The surface we are looking at belongs to an ABM domain-containing protein from Actinomycetes. Strands and helices come together here to form a patch rich in aliphatic and aromatic side chains, with several charged residues among them. Covering that patch is our binder, a nanobody.

Here is the target: MAEEIIVSGWMDYEPGDRHTMLAALVELGRRTREEEPGCLDYAMTADPTDERRIRVYEHWTSRQALDEHFATPHIKDFRTAVAGLTRVRVSLTAHTVAASHPMR

And here is the starting nanobody: QVQLVESGGGMVQPGGSLRLSCAASGFTFSYYDMSWVRRAPGKGPEWVSTIYWYLGLTSYADSVKGRFTISRDNAKNTLYLQMNSLKPEDTALYYCATGPSEDADEFDHWGQGTQVTVSS

The two are predicted to dock like this:
């Protein structure tokens, strides 16, 4: 059985760059959710307590699905759209899911 | 038994272009940030560029911004550096490296390097 992957953490941008980065991530997320059957969830949000920070949550059916995501045309389009922006700091981890249990 | 093998260096005139390659093996390439580092004659290592595993985001030293483009092909386990508008001060031995840092002393593994010489 392929193990699911969760990517989580945050990225910091200069405050003006955060807005631009978020706009690009919204479009990337739309295409990712629509075009990639291995994407179970894809969420990028502004951190309400830190004007520089974007919170990242992604959920993938497998490591292969995550690898395929990085090779997609919409990732290439995304990279072009954000090439001029400066990431200040980052903390991101890919977690291999050992077990999952629904709450409620 | 991580291996990084650089290639593509050579001699070019100022204003010329070269494309460097780094063939990687012995690890899961797609999960690692990858960097180019260079060592000019008589100097210590200088970070050039990093491409991150996440989203393929990139960063560049100020001295190469706009002239150099880092890229990767995870299916081929290969890192690239496209160098345009080369200057004599770009003359150096170029290494690819694995690791999470822009600090040349913090990379986990290094290749043997490929020589780039820019002279008239």
């Amino acid at each position: 059985m392929a193990e699911e992957i969760i990517v989580s953490g945050w990225m910091d941008y200069e405050p003006g760059d955060r807005h631009t980065m978020l706009a690009a991530l919204v479009e990337l997320g739309r295409r990712t959710r629509e075009e990639e059957p291995g994407c179970l969830d894809y969420a990028m949000t502004a951190d309400p307590t830190d004007e520089r920070r974007i919170r990242v949550y992604e959920h993938w059916t497998s490591r292969q699905a995550l690898d395929e995501h990085f090779a997609t045309p919409h990732i290439k389009d995304f990279r072009t759209a954000v090439a001029g922006l400066t990431r200040v700091r980052v903390s991101l981890t890919a977690h291999t899911v050992a077990a999952s249990h629904p709450m409620r | 038994q991580v291996q990084l093998v650089e290639s593509g260096g050579g001699m070019v005139q100022p204003g010329g272009s070269l494309r460097l390659s780094c063939a990687a093996s012995g690890f899961t390439f797609s999960y690692y940030d990858m960097s180019w580092v260079r060592r000019a004659p008589g100097k210590g290592p200088e970070w050039v560029s990093t491409i991150y595993w996440y989203l393929g985001l990139t960063s560049y030293a100020d001295s190469v911004k706009g002239r150099f483009t880092i890229s990767r092909d995870n299916a081929k386990n290969t890192l690239y550096l496209q160098m345009n508008s080369l200057k004599p001060e770009d003359t150096a031995l170029y290494y690819c490296a694995t690791g999470p840092s822009e600090d040349a002393d913090e990379f986990d593994h290094w290749g043997q390097g490929t020589q780039v010489t820019v002279s008239s």

Every structure and binding outcome that follows comes from computation, with no laboratory measurement behind it. Residues are numbered sequentially along each chain, without an antibody numbering scheme. Each step makes substitutions in the binder's running best, which at first is the starting design.

We begin in CDR2 with Y52W, Y54R and L55Y. Binder Y52 rests against target R87, while L55 touches target F78 and makes a backbone hydrogen bond to R79. Binder Y54 sits among target V7, M11, E58, F70 and L92, hydrogen-bonding to E58. The variant underperforms the start in silico and has no reliable pose. Arginine may be a poor fit for such oily surroundings, but the three substitutions cannot be separated.

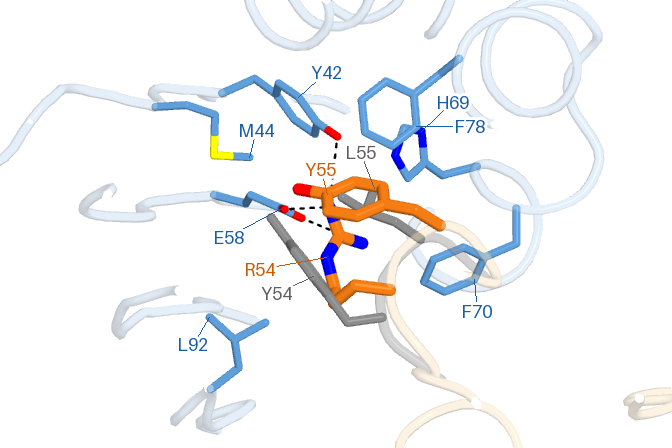
Y54R and L55Y are shown with old side chains in gray, new ones in orange, and target residues, including E58, F70 and F78, in blue. Dashes in these pictures mark polar contacts in a single prediction; only those that persist from model to model count as bonds in the text.

Step two is L55M alone, at the leucine that touches target F78. It outperforms the start in silico and becomes the running best. Methionine keeps F78 and the backbone bond to R79, and also reaches target L28, F70 and I75, while binder W53 picks up target T93. A longer, unbranched side chain probably threads farther into this hydrophobic patch on the helices.

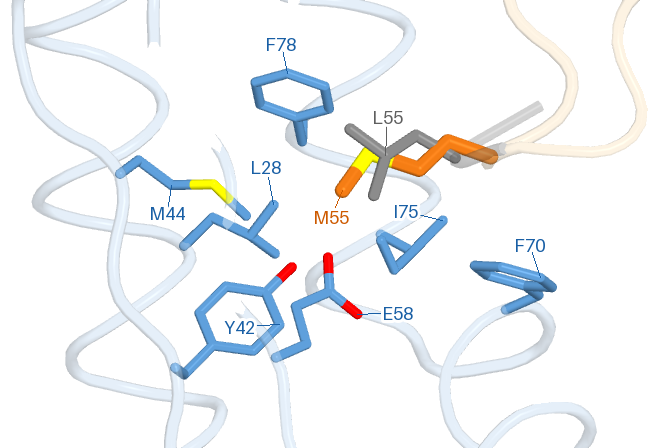
L55M appears among target L28, F70, I75 and F78.

Step three combines Y31R, Y52N and L57N. In the running best, binder Y31 lies against target R63, Y52 against R87 and V90, and L57 against R87. In silico this underperforms by a wide margin, and no dependable pose emerges. Placing one arginine beside another could hurt, as could removing nonpolar surface from CDR2.

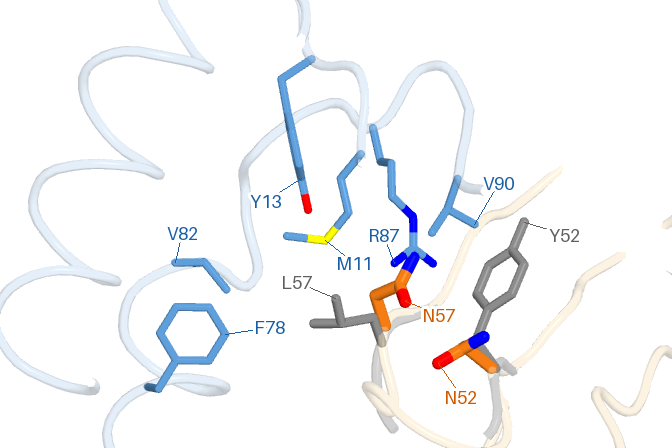
L57N and Y52N, laid onto the earlier design's pose, are shown near target F78, R87 and V90.

Next come Y52Q, L57E and T58I. Binder Y52 and L57 both touch target R87, Y52 also touches V90, and T58 has no lasting partner. The set underperforms in silico. Q52 hydrogen-bonds to R87, E57 forms a salt bridge with it, and binder Y31 gains target A94. However, binder W53 loses target L92 and T93, and Y54 loses V7. The new polar pairs may not repay the lost packing and the cost of shedding water.

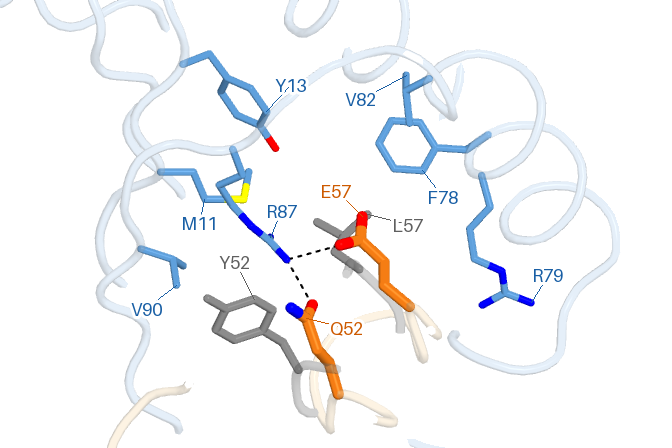
L57E and Y52Q are drawn with target F78, R87 and V90.

Step five, W53M, replaces a tryptophan that spreads across target V7, F70, L92, T93 and A94. The result is roughly a tie in silico, so the tryptophan stays. Methionine touches only F70, and binder Y52 and Y54 lose target V90 and V7, respectively. The contacts do not explain why so much loss costs so little.

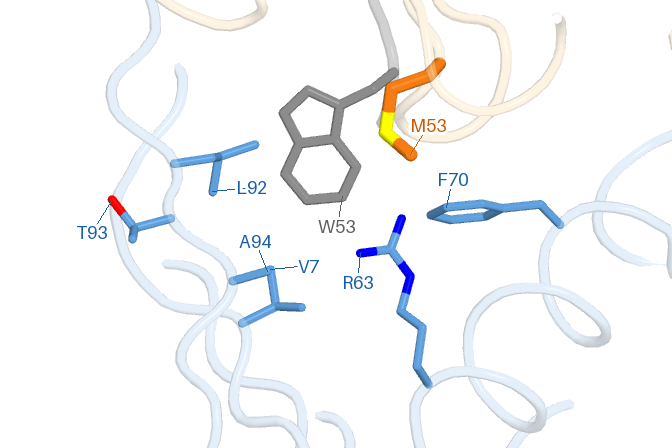
W53M is shown beside target V7, F70, L92, T93 and A94.

Now take S30D, Y31L and L57H. Binder S30 only grazes target R63, Y31 leans on that same arginine, and L57 meets target R87. This variant underperforms heavily in silico and cannot be placed on the target with confidence. Losing the ring at position 31 might matter, though nothing here isolates it.

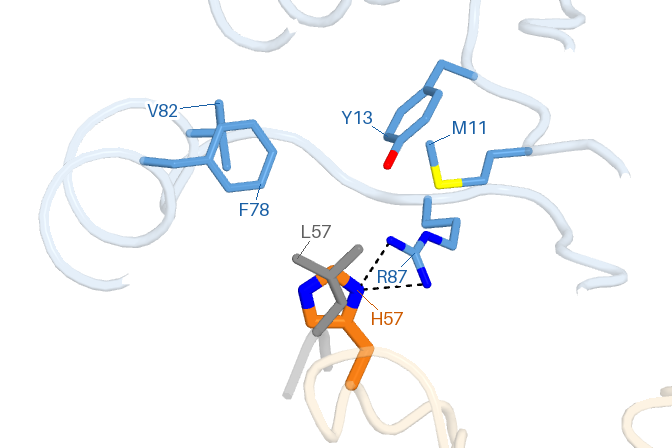
L57H appears with target M11, F78, V82 and R87.

Step seven brings S30Y, Y52D and L57W, with binder S30 at the fringe of target R63, Y52 on R87 and V90, and L57 on R87. It underperforms the running best in silico. There are new contacts: Y30 meets target R63, D67 and F70, D52 forms a salt bridge with R87, W57 covers M11 and R87, and Y31 gains A94. Yet binder W53 lets go of target F70 and T93, and Y54 of M11. As in step four, gains at the edge may come at the center's expense.

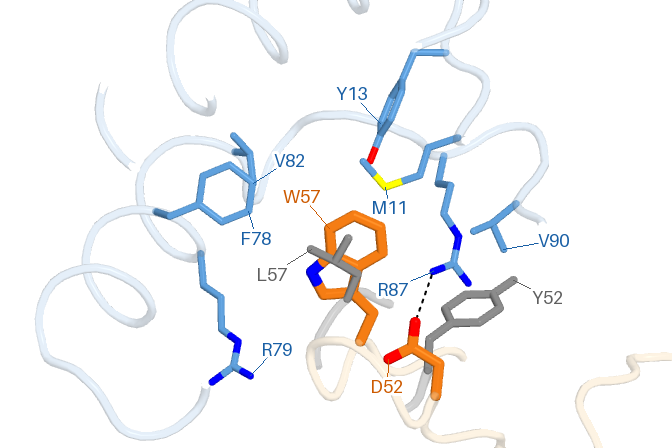
L57W and Y52D are shown near target M11, R87 and V90.

With W53V, we return to the tryptophan lying over target F70 and the neighboring strands. Performance in silico is about level, and the running best stands. Valine retains only F70, and binder Y52 loses target V90. Since methionine behaves similarly, a modest hydrophobic contact may be all that position 53 needs.

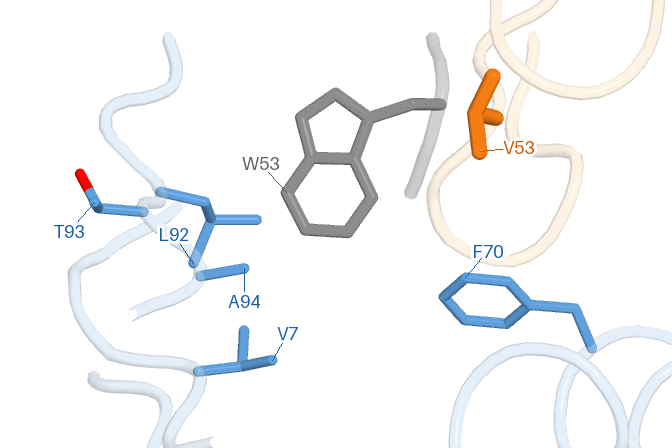
W53V is drawn against target V7, F70, L92, T93 and A94.

Step nine is Y54F, which removes the hydroxyl from the tyrosine that hydrogen-bonds to target E58 amid V7, M11, F70 and L92. In silico it underperforms severely, leaving no trustworthy pose. The likely reason is that a glutamate in nonpolar surroundings needs a hydrogen-bond donor, and phenylalanine would cover it without supplying one.

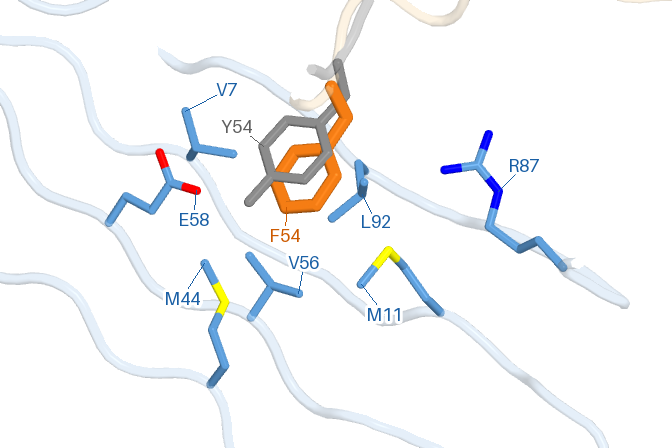
Y54F is shown among target V7, M11, E58 and L92.

Then we have Y52L, at the tyrosine resting on target R87 and V90. It outperforms the running best by a large margin in silico and is carried forward with M55. Leucine touches the same target residues, but R87 now hydrogen-bonds to binder S59 and parts from binder L57. Perhaps the smaller side chain preserves nonpolar packing while letting the arginine settle more comfortably.

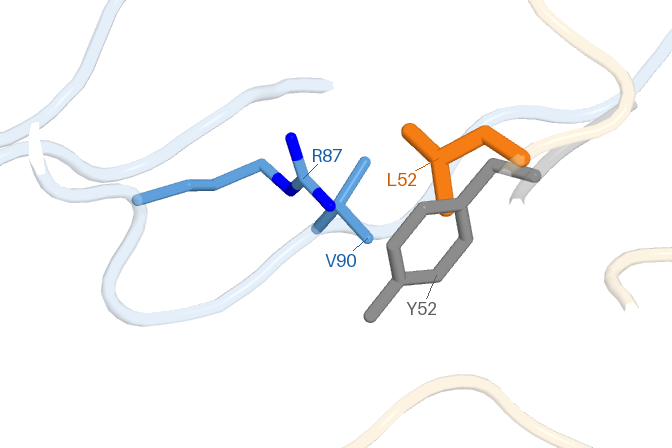
Y52L appears beside target R87 and V90.

Step eleven changes CDR1 with T28D, Y32T and D33S, where none of the old residues touches the target consistently. Together they outperform the running best in silico, and all three are kept. D28 forms a salt bridge with target R63, while T32 and S33 have no steady partners. Binder Y31 now also reaches target L66 and A94 and hydrogen-bonds to D67. The benefit could come from the charge pair, a reseated loop or both, so the credit belongs to the group.

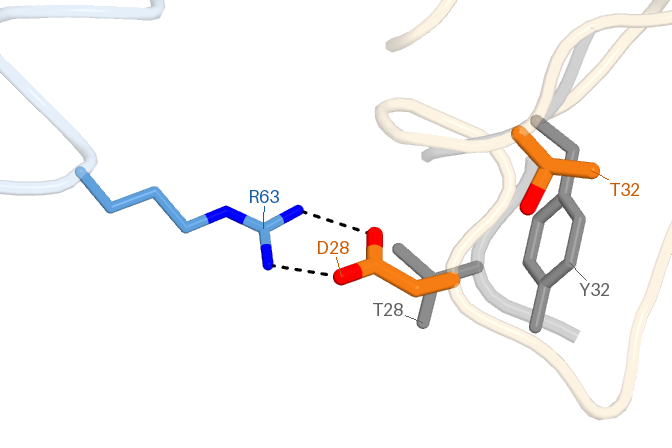
T28D and Y32T are shown with target R63.

Over in CDR3, A104V replaces an alanine with no regular target contact. The variant comes out about even in silico and is not adopted. Valine finds no partner either, presumably because the position is too far from the target.

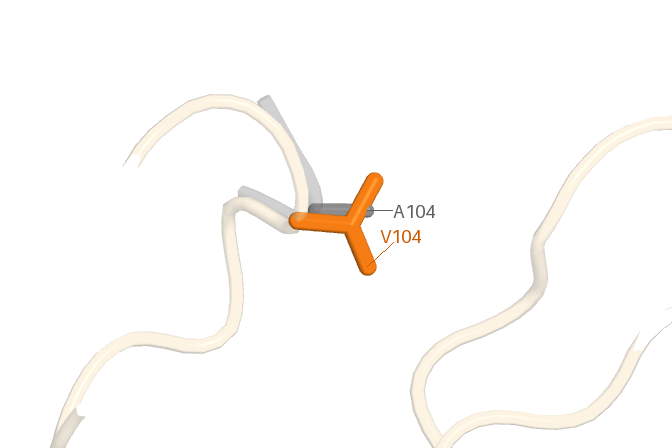
A104V is shown, with no target residue close enough to draw.

Next door, D105E lengthens an aspartate that also lacks a steady partner. There is little change in silico, so D105 remains. The glutamate stays off the target, and although binder P100 now touches target V90, that brings no evident benefit. Keeping the same charge away from the interface probably alters little.

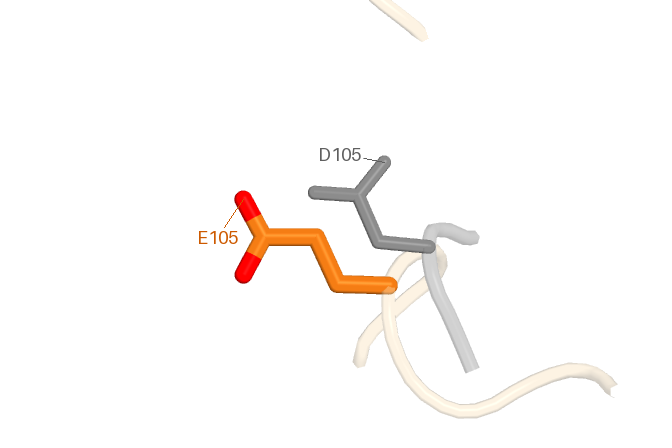
D105E appears without target residues, as none lies near enough.

Step fourteen, Y54H, replaces the tyrosine bonded to target E58 and surrounded by V7, M11, F70 and L92. Histidine underperforms in silico. It keeps the hydrogen bond and the contacts with E58, F70 and L92, and binder L57 gains target F78, but position 54 no longer reaches V7 or M11. This suggests that filling the pocket matters alongside satisfying the glutamate.

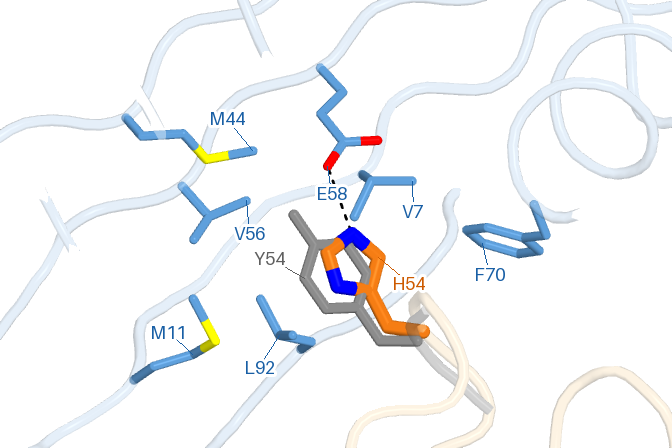
Y54H is drawn among target V7, M11, E58, F70 and L92.

Now L52Y puts tyrosine back where leucine touches target R87 and V90. The reversal underperforms in silico, and leucine stays. Tyrosine meets the same partners, and R87 even gains packing from binder L57 and a backbone hydrogen bond with T58. Those contacts do not account for the decline, but the preference for leucine holds with both versions of CDR1, which points to a better fit.

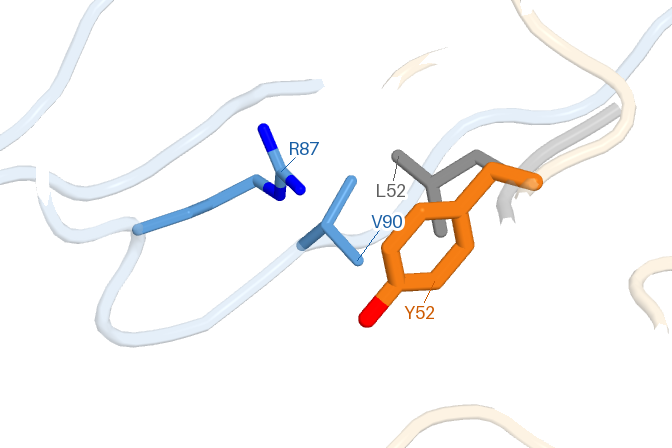
L52Y is shown next to target R87 and V90.

Step sixteen combines Y31W, Y54K and S59Y. Binder Y31 touches target R63, L66 and A94 and bonds to D67, Y54 fills the pocket at target E58, and S59 bonds to target R87. In silico, the combination greatly underperforms, with no convincing pose. Lysine could in principle pair with E58, but it lacks a ring, and the other substitutions put existing hydrogen bonds at risk. Any of them may contribute.

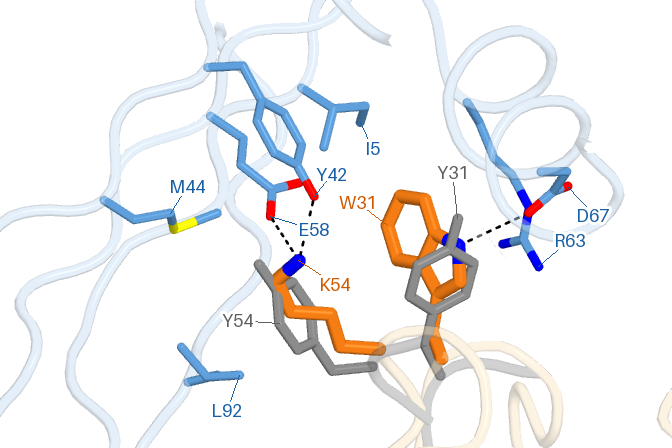
Y54K and Y31W appear with target E58, R63, D67 and L92.

Step seventeen is Y54N, putting a small amide where tyrosine spans target V7, M11, E58, F70 and L92. It underperforms sharply in silico. Asparagine still hydrogen-bonds to E58 but packs only against L92. Binder M55 trades target L28 and F70 for M11, and L57 gains target F78. An underfilled pocket seems to disturb the neighboring packing as well.

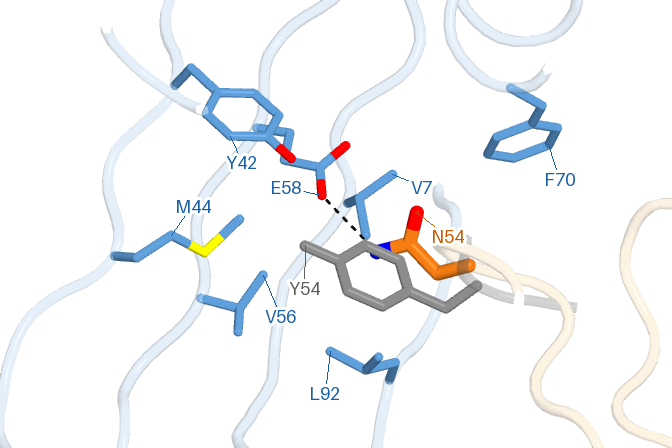
Y54N is shown near target V7, E58, F70 and L92.

So the best design overall is the one from step eleven, carrying T28D, Y32T, D33S, Y52L and L55M. It far outperforms the start in silico, and its interface is predicted with confidence.

Here is its sequence: QVQLVESGGGMVQPGGSLRLSCAASGFDFSYTSMSWVRRAPGKGPEWVSTILWYMGLTSYADSVKGRFTISRDNAKNTLYLQMNSLKPEDTALYYCATGPSEDADEFDHWGQGTQVTVSS

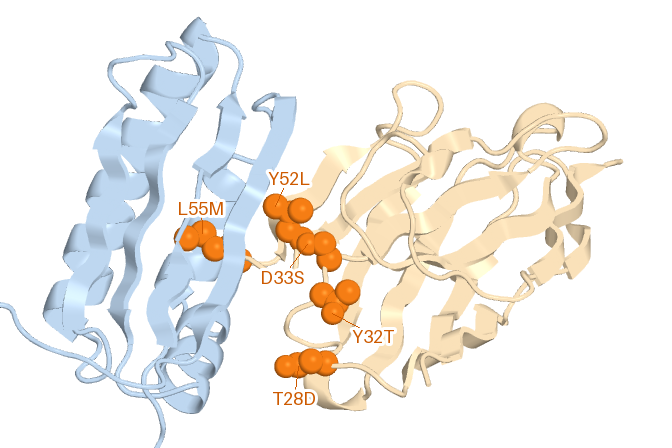
The whole final complex has the target in pale blue and the binder in pale orange, with side chains that differ from the start as orange spheres.

What, then, does this target want from a binder? The predictions favor an interface carried by CDR2. Binder position 54 calls for tyrosine, apparently because it both fills a hydrophobic pocket and donates a hydrogen bond to target E58. Methionine is favored at 55, reaching target L28, F70, I75 and F78. Leucine is favored at 52, against target R87 and V90, with binder S59 bonding to that arginine. Position 53 is more forgiving, accepting tryptophan, methionine or valine about equally.

In CDR1, the predictions favor D28, T32 and S33 as a set, with D28 paired to target R63 and binder Y31 bonded to target D67. The two CDR3 substitutions make little difference.

As for what to avoid, the predictions argue most strongly against giving up either the ring or the hydroxyl of binder Y54. They also disfavor the combinations that put polar or charged side chains at 52 and 57, even when a salt bridge to target R87 appears. On this surface, a new charge pair looks most promising when the central hydrophobic packing stays intact.